Fitting an antibody to a DUF960 protein

A lysine sits in a loop of the target, with acidic residues on either side of it. Just before that loop runs a helix with several hydrophobic side chains, so a binder here meets both charged and oily surfaces. The target is a DUF960 domain-containing protein from Eubacteriales, possibly just one domain of it, and the binder is an antibody Fv. All structures and outcomes here are computed, so any statement about binding is a prediction from a modelled interface.

The target: MFDKERYITRGIMEQINPLIYLILWEMLDEKDVEEKDYLQVFDLKISEEEEGLQEIIHTQEKYNNSMKFYTNFGVNAKVYVIDTGESETMFLEGEL

The starting design: VH: EVQLQQSGPELVKPGASVKISCKASGYTFTKNYINWVKQSHGKNLEWIGLIYMDNGDTRYNQKFKGKATLTVDKSSRTAYMELLSLTSEDSAVYYCARSRTSSSYFDVWGAGTTVTVSS VL: DIQMTQTTSSLSASLGDRVTISCRASQDISYRLHWYQQKPDGTVNLLIFYAALLPSGVPSRFSGSGSGTDYSLTISNLEQEDIATYFCQQSYSLPPTFGGGTKLEIK

This is the structural model for those sequences.
């Protein structure tokens, strides 16, 4: 269950604006994610068609959800959250 | 798209109760929270409580425990708030508003229901 | 409970102006600060969430900033439709609490 101490890696801290990774934690905490996998995947894409539009696609196994908002600090990244049994860690693709 | 439709205005006498409704439509209706917010004469907004639309779990602002009761009819996609033992201090506009978690922003608001308590 | 303070209760400005509305929390709320616009007819809309993020459909002339205890909403190029009362709200702890509102008028 995703109810443990939460950490972010240096890579997240350096590359992802705090407002964006707070949204990732909020999306993970939504009630419609009833059966949480130990691995959560977030695909962050800056729209090529709308200036300033950040899109986030949250997936695990057969669950899919998305969120969009305008910001000046958007990022293209693939972000993971893993529950190791003792803690929950957010990290970038390629960090582990 | 989520839309919240609230019942019409209520004129009631002191000591009575009133039940107002908030009908939700749109994607993921039952996996969201309906929050209730009181606004007294265009002044302070006060959070009353929330209900999880899927199973009816509630949380209340301690200030409104005993005053407000929140319920849901899942089949009609409608949340209800009942206000008990009305006084003039209960005269206000009451909004319902959706949130995605129990501690979040309110992304969709109803139009408000005016409750007027007069002798 | 976290107290939310908007010290300016009423603000008058001209079309095309840039205005800033302030909101202060009684403790650090770590960007969990949201802004709402209440039109004169009572309609309430989310303008800004998490201090600075804009939902779809909100005009780009609205922006938010701040951290810790101090946050602000900025409206650039003020338009007639911006006549409204603006409220801040924290979601850091239960109960969520609102500022007292800032009524914006066009002179």
């Amino acid at each position: 269950m995703f109810d443990k101490e939460r950490y972010i890696t240096r890579g997240i801290m350096e590359q992802i604006n705090p407002l964006i990774y707070l949204i990732l934690w909020e999306m993970l905490d939504e009630k419609d994610v009833e059966e949480k996998d130990y691995l959560q995947v977030f695909d962050l894409k800056i729209s090529e068609e709308e200036e300033g539009l950040q899109e986030i696609i949250h997936t695990q196994e057969k669950y899919n959800n998305s969120m969009k908002f305008y910001t000046n600090f958007g990022v293209n990244a693939k972000v993971y959250v893993i529950d190791t049994g003792e803690s929950e860690t957010m990290f970038l693709e390629g960090e582990l | 798209e989520v839309q919240l439709q609230q019942s019409g205005p209520e004129l009631v006498k002191p000591g009575a109760s009133v039940k107002i409704s908030c009908k939700a439509s749109g994607y993921t209706f039952t996996k969201n929270y309906i929050n209730w917010v009181k606004q007294s004469h265009g002044k302070n907004l006060e959070w009353i409580g929330l209900i999880y639309m899927d199973n009816g779990d509630t949380r209340y602002n301690q200030k409104f425990k005993g005053k407000a009761t929140l319920t849901v009819d899942k089949s009609s996609r409608t949340a209800y708030m009942e206000l008990l033992s009305l006084t003039s201090e209960d005269s206000a506009v009451y909004y319902c508003a959706r949130s995605r978690t129990s501690s979040s922003y309110f992304d969709v608001w109803g139009a408000g229901t005016t409750v007027t308590v007069s002798s | 409970d976290i107290q939310m303070t908007q010290t300016t209760s009423s603000l008058s400005a001209s079309l095309g102006d840039r205005v800033t509305i302030s909101c202060r929390a009684s403790q650090d709320i770590s960007y969990r600060l949201h802004w709402y616009q209440q039109k004169p007819d009572g309609t309430v809309n989310l303008l800004i969430f998490y201090a600075a993020l804009l939902p779809s459909g909100v005009p780009s002339r609205f922006s938010g900033s701040g951290s810790g205890t101090d946050y602000s909403l900025t409206i650039s190029n003020l338009e007639q439709e911006d006549i409204a009362t603006y409220f801040c709200q924290q979601s850091y702890s239960l109960p969520p609490t609102f500022g007292g509102g800032t009524k914006l008028e066009i002179k």

Binder residues carry H: or L: for the heavy or light chain, numbered sequentially along each, while target residues have no prefix. At the start, the heavy chain meets Glu30, that loop lysine (Lys31) and Asp32. The light chain covers Leu19, Leu22, Ile23, Phe69 and Phe73. Each step modifies the best design so far and is judged against it.

The first step changes H:tyrosine 105 to lysine and L:leucine 53 to phenylalanine, and the modelled interface deteriorates sharply. No reliable pose emerges. H:Tyr105 only grazes Met67, but L:Leu53, in CDR-L2, nestles among Leu19, Ile23, Phe69 and Phe73. A rigid ring may fit poorly there, though either replacement could be responsible.

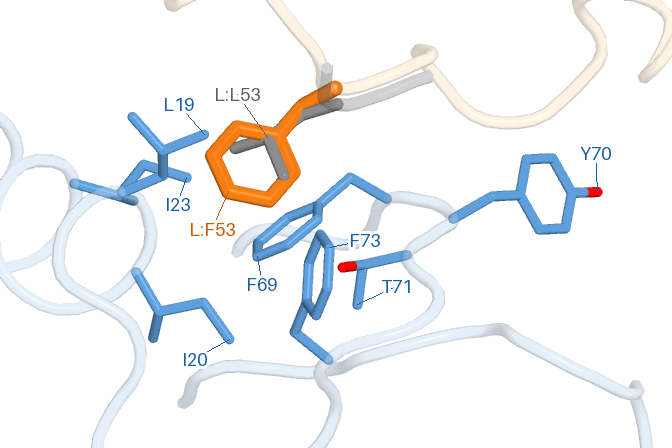
L:leucine 53 to phenylalanine near Leu19, Ile23, Phe69 and Phe73, with the old side chain gray, the new one orange and target residues blue. These views use one predicted model apiece and draw its polar contacts as dashes; the description keeps to bonds found in a majority of the models.

With H:threonine 28 to tyrosine and L:phenylalanine 49 to isoleucine, the design ranks far worse. The model cannot place it with confidence. H:Thr28 has no lasting target contact, whereas the framework residue L:Phe49 rests against Ile23 and Phe69, a span that the smaller isoleucine may not cover.

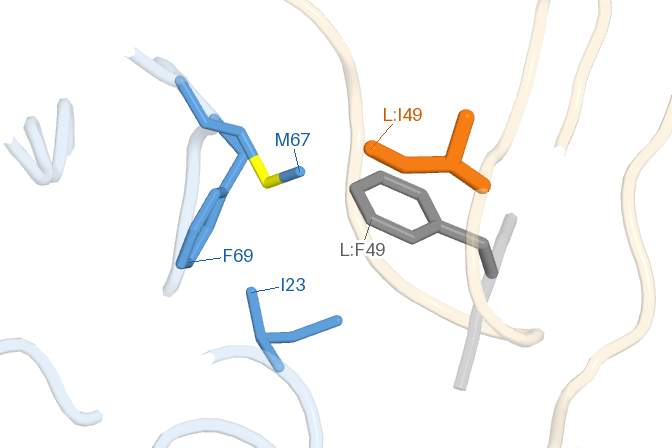
L:phenylalanine 49 to isoleucine, beside Ile23, Met67 and Phe69.

Changing H:tyrosine 52 to glutamate and L:arginine 32 to leucine leaves the design behind in the prediction. The tyrosine lies against Lys31, but the glutamate hardly reaches it and forms no salt bridge despite its opposite charge. A faint contact between L:Arg32 and Leu22 also goes, and new packing of H:Lys31 against the target's Lys31 apparently does not compensate.

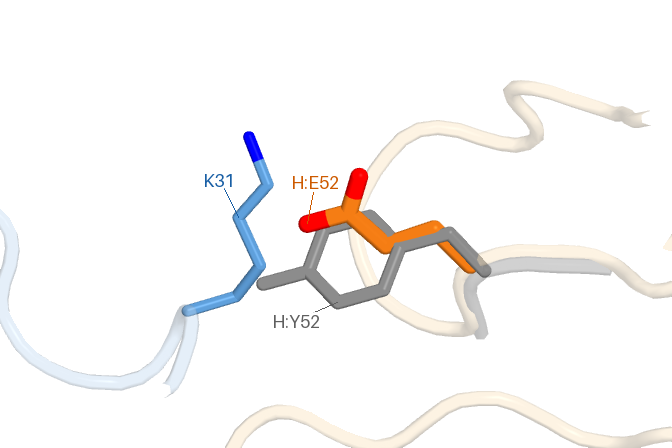
H:tyrosine 52 to glutamate, next to Lys31.

Next come H:tyrosine 33 to methionine and L:tyrosine 50 to arginine, which rank much worse. The pose becomes uncertain. Two interface rings go at once: H:Tyr33 leans on Lys31, and L:Tyr50 covers Ile23 and hydrogen bonds to Glu26. Arginine could in principle pair with Glu26, but it would also bring charge to a hydrophobic patch.

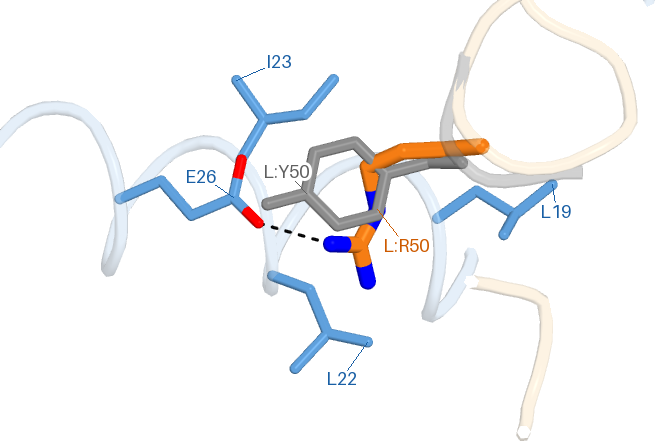
L:tyrosine 50 to arginine, near Leu19, Leu22, Ile23 and Glu26.

For L:alanine 52 to phenylalanine with L:leucine 53 to threonine, the modelled interface deteriorates greatly. There is no trustworthy pose to inspect. L:Ala52 just brushes Leu19 and Tyr70, so a ring there might crowd them, while the short, polar threonine could leave leucine's hydrophobic seat underfilled.

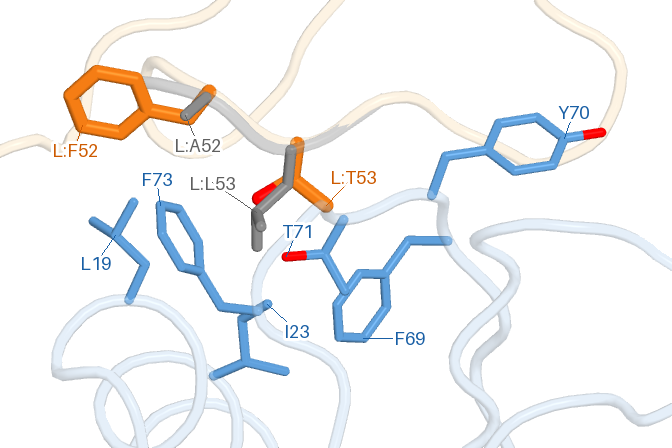
L:alanine 52 to phenylalanine and L:leucine 53 to threonine, near Leu19, Ile23, Phe69, Tyr70 and Phe73.

H:serine 104 to asparagine and L:leucine 53 to tryptophan come out far behind in the prediction. Once more the placement is unreliable. H:Ser104 makes only glancing contact with Glu26, so the bulky tryptophan is the likelier cause. Larger and smaller substitutes for L:Leu53 have now fared badly, suggesting a snug fit, although none is tested alone.

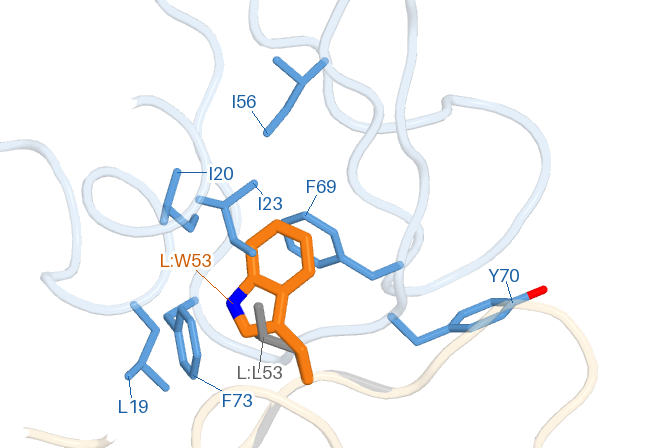
L:leucine 53 to tryptophan, laid onto the earlier design's pose, among Leu19, Ile23, Phe69 and Phe73.

After H:tyrosine 33 to phenylalanine and H:aspartate 54 to glutamine, the ranking is essentially unchanged, and the starting design stays. Phenylalanine meets Lys31 as tyrosine does, suggesting that the hydroxyl is dispensable. Neither residue at H:54 holds a contact with the target.

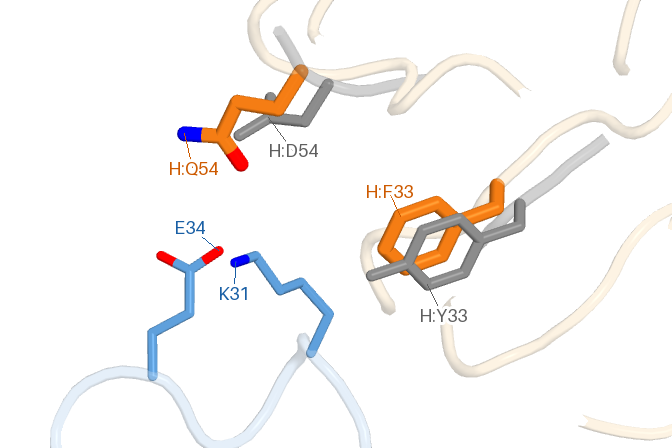
H:tyrosine 33 to phenylalanine and H:aspartate 54 to glutamine, with Lys31 and Glu34.

H:tyrosine 52 to histidine and L:leucine 54 to isoleucine come out about level in the prediction, and are not kept. Packing thins at H:52 against Lys31, at L:54 against Tyr70 and at H:Lys31 against Asp32. The hydrogen bond between L:54 and Tyr70 survives, as might be expected of a bond joining two backbones.

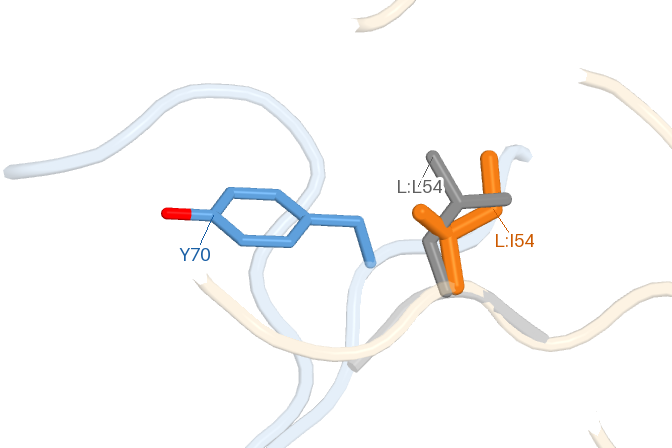
L:leucine 54 to isoleucine, beside Tyr70.

The modelled interface holds steady with L:tyrosine 50 to serine and L:serine 56 to threonine, so the starting design remains. Serine gives up the Glu26 hydrogen bond and most of the Ile23 contact. Possibly offsetting this, the threonine settles against Lys68 and Tyr70, and H:Arg100 gains a hydrogen bond to Asn65.

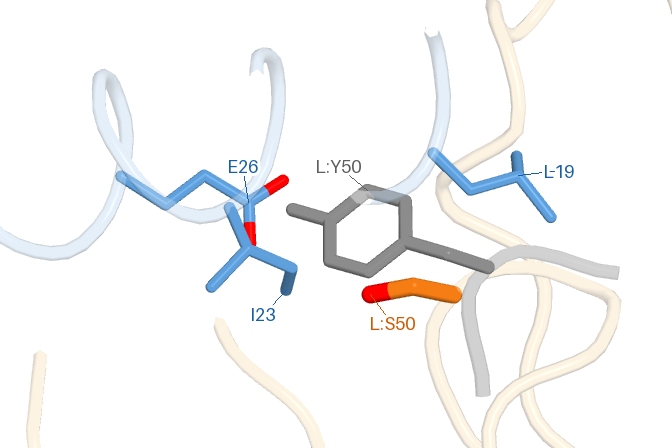
L:tyrosine 50 to serine, facing Leu19, Ile23 and Glu26.

Pairing H:tyrosine 105 to lysine with L:leucine 54 to phenylalanine ranks far worse. No dependable pose results. A ring might crowd Tyr70 and strain the backbone hydrogen bond, but the lysine also features in the first step, so the blame cannot be assigned.

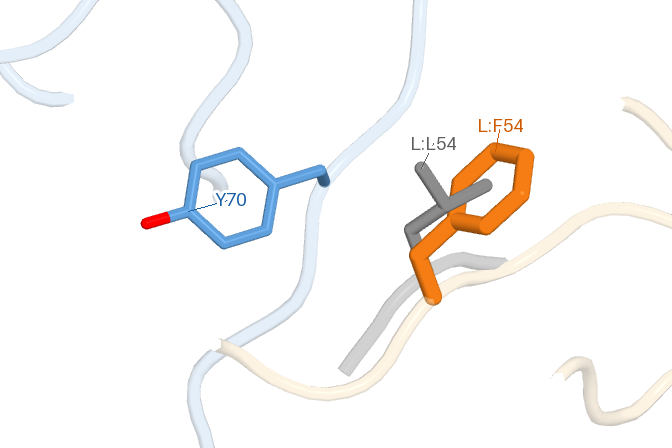
L:leucine 54 to phenylalanine, beside Tyr70.

With H:tyrosine 52 to tryptophan and L:tyrosine 50 to proline, the modelled interface improves, and this becomes the best design so far. Tryptophan keeps the contact with Lys31. Proline drops the Glu26 hydrogen bond but sits against Leu22 and Ile23, while L:Tyr31 gains Pro18 and L:Ala51 gains Leu19. A compact nonpolar residue may let the light chain seat more closely on the helix.

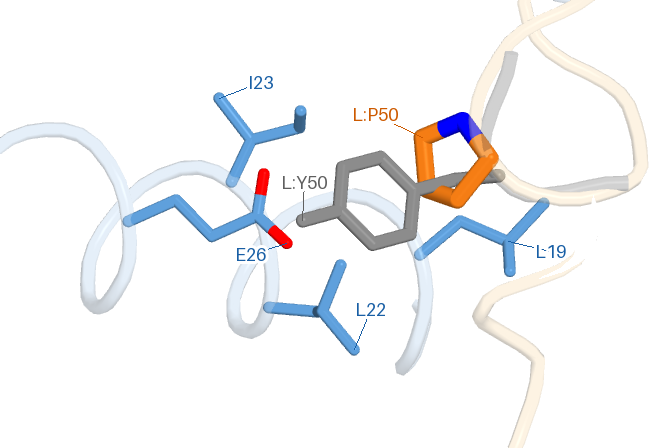
L:tyrosine 50 to proline, near Leu19, Leu22, Ile23 and Glu26.

H:tryptophan 52 to aspartate and H:serine 103 to tyrosine rank better, and both are carried forward. Aspartate forms a salt bridge with Lys31, which glutamate did not in the earlier design, perhaps because of its length or surroundings. In CDR-H3, where serine had no steady contact, tyrosine reaches Met1, Glu26 and Asp29, hydrogen bonding to the last. H:Arg100 adds a backbone hydrogen bond with Lys31, and L:Pro50 picks up Leu19.

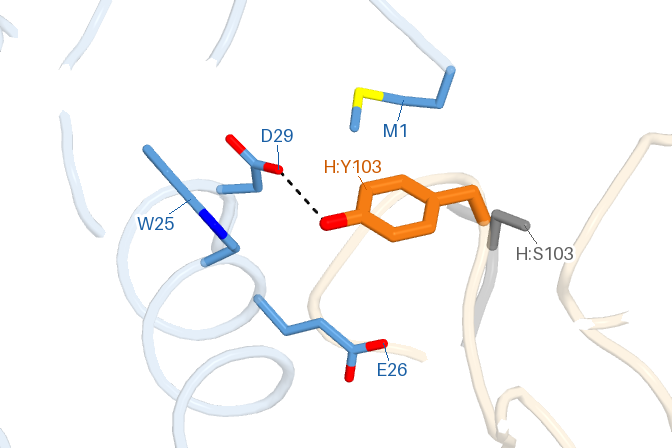
H:serine 103 to tyrosine, with Met1, Trp25, Glu26 and Asp29.

Replacing H:phenylalanine 29 with arginine and L:leucine 54 with arginine puts the design ahead in the prediction, and both stay. The phenylalanine had no lasting target contact, but H:Arg29 lies against Asp32, Tyr63 and Asn65 and hydrogen bonds to the Asn64 backbone. Nearby, H:Lys31 engages Lys31, Asp32 and Glu34. L:Arg54 simply preserves leucine's Tyr70 contacts, so the gain probably comes from CDR-H1.

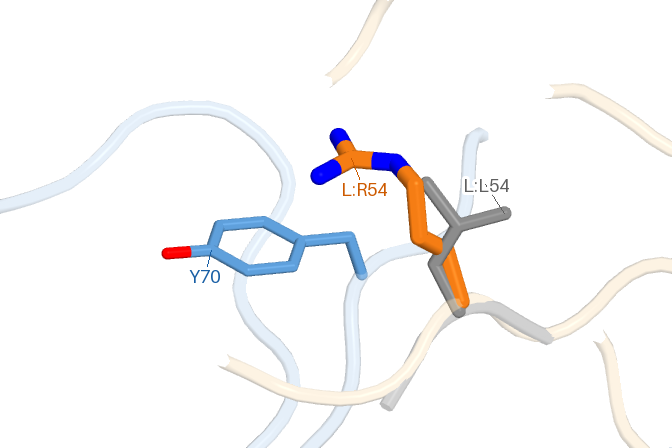
L:leucine 54 to arginine, beside Tyr70.

H:lysine 31 to aspartate with L:tyrosine 31 to leucine ranks worse. The salt bridge to Glu34 gives way to a negative charge close to both Asp32 and Glu34, which should repel it. The leucine keeps Leu19 but loses Pro18 and Leu22, and H:Tyr103 lets go of Asp29. Both replacements plausibly contribute.

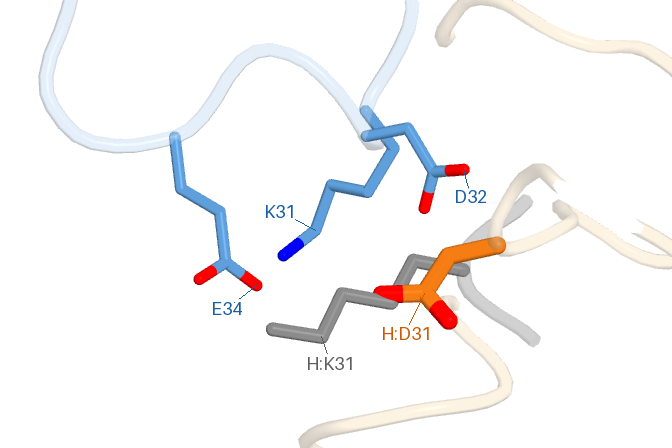
H:lysine 31 to aspartate, near Lys31, Asp32 and Glu34.

The modelled interface improves with H:tyrosine 105 to arginine and L:serine 91 to arginine, and the pair is kept. Where tyrosine skimmed Glu26 and Met67, H:Arg105 forms a salt bridge with Glu26. L:91 has no steady target contact either way. Hydrogen bonds from H:Ser104 to Glu26 and H:Arg100 to Lys31 disappear, but so does an unfavorable approach of H:Asp54 to Glu34. Since both designs with lysine at H:105 fared badly, positive charge alone may not suffice, or their other replacements were at fault.

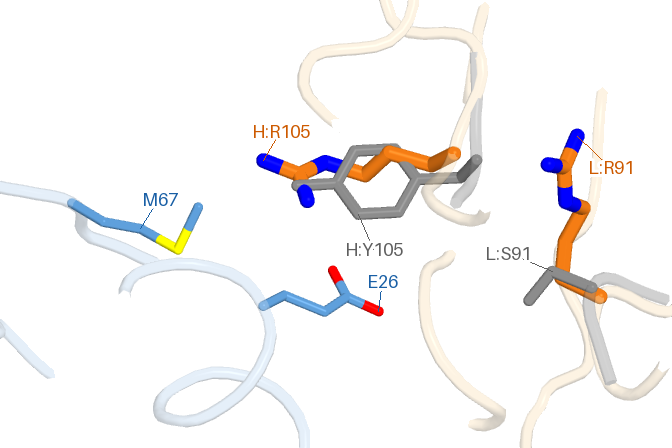
H:tyrosine 105 to arginine and L:serine 91 to arginine, with Glu26 and Met67.

H:tyrosine 33 to histidine and H:aspartate 54 to methionine fall far behind in the prediction. Neither new residue holds the target, and two salt bridges break: H:Asp52 with Lys31, and H:Lys31 with Glu34. New contacts with Asp29 and Glu30 apparently cannot replace them. A six-membered ring at H:33 may help hold Lys31 in position.

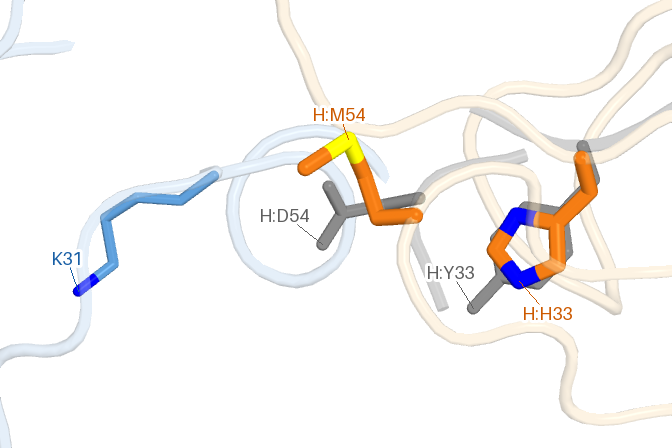
H:tyrosine 33 to histidine and H:aspartate 54 to methionine, near Lys31.

The best design overall carries H:Arg29, H:Asp52, H:Tyr103, H:Arg105, L:Pro50, L:Arg54 and L:Arg91. It ranks far better than the start, with a confidently predicted interface in which H:Arg29 hydrogen bonds to Tyr63.

Its sequence: VH: EVQLQQSGPELVKPGASVKISCKASGYTRTKNYINWVKQSHGKNLEWIGLIDMDNGDTRYNQKFKGKATLTVDKSSRTAYMELLSLTSEDSAVYYCARSRTSYSRFDVWGAGTTVTVSS VL: DIQMTQTTSSLSASLGDRVTISCRASQDISYRLHWYQQKPDGTVNLLIFPAALRPSGVPSRFSGSGSGTDYSLTISNLEQEDIATYFCQQRYSLPPTFGGGTKLEIK

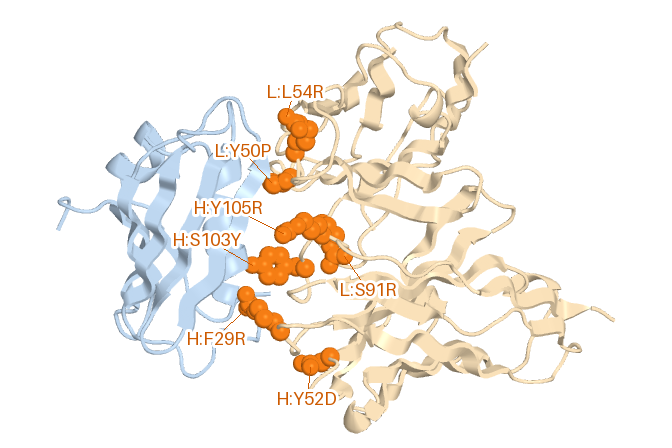
The whole final complex, with the target pale blue, the binder pale orange and side chains that differ from the start as orange spheres.

Because the replacements come in pairs, single-position lessons are inferences. On the hydrophobic face, the predictions favor leucine at L:53, aromatic rings at L:31 and L:49, a compact proline at L:50, and a backbone hydrogen bond from L:54 to Tyr70. On the charged face, they favor H:Arg105, H:Arg100 and H:Lys31 opposite Glu26, Glu30 and Glu34, with H:Arg29 by Asp32 and H:Tyr103 at Asp29. The target's Lys31 is best met by aspartate at H:52 and tyrosine or phenylalanine at H:33. The predictions argue against resizing L:53, adding bulky rings at L:52 or L:54, giving up the phenyl ring at H:33, and placing an acid beside Asp32 and Glu34.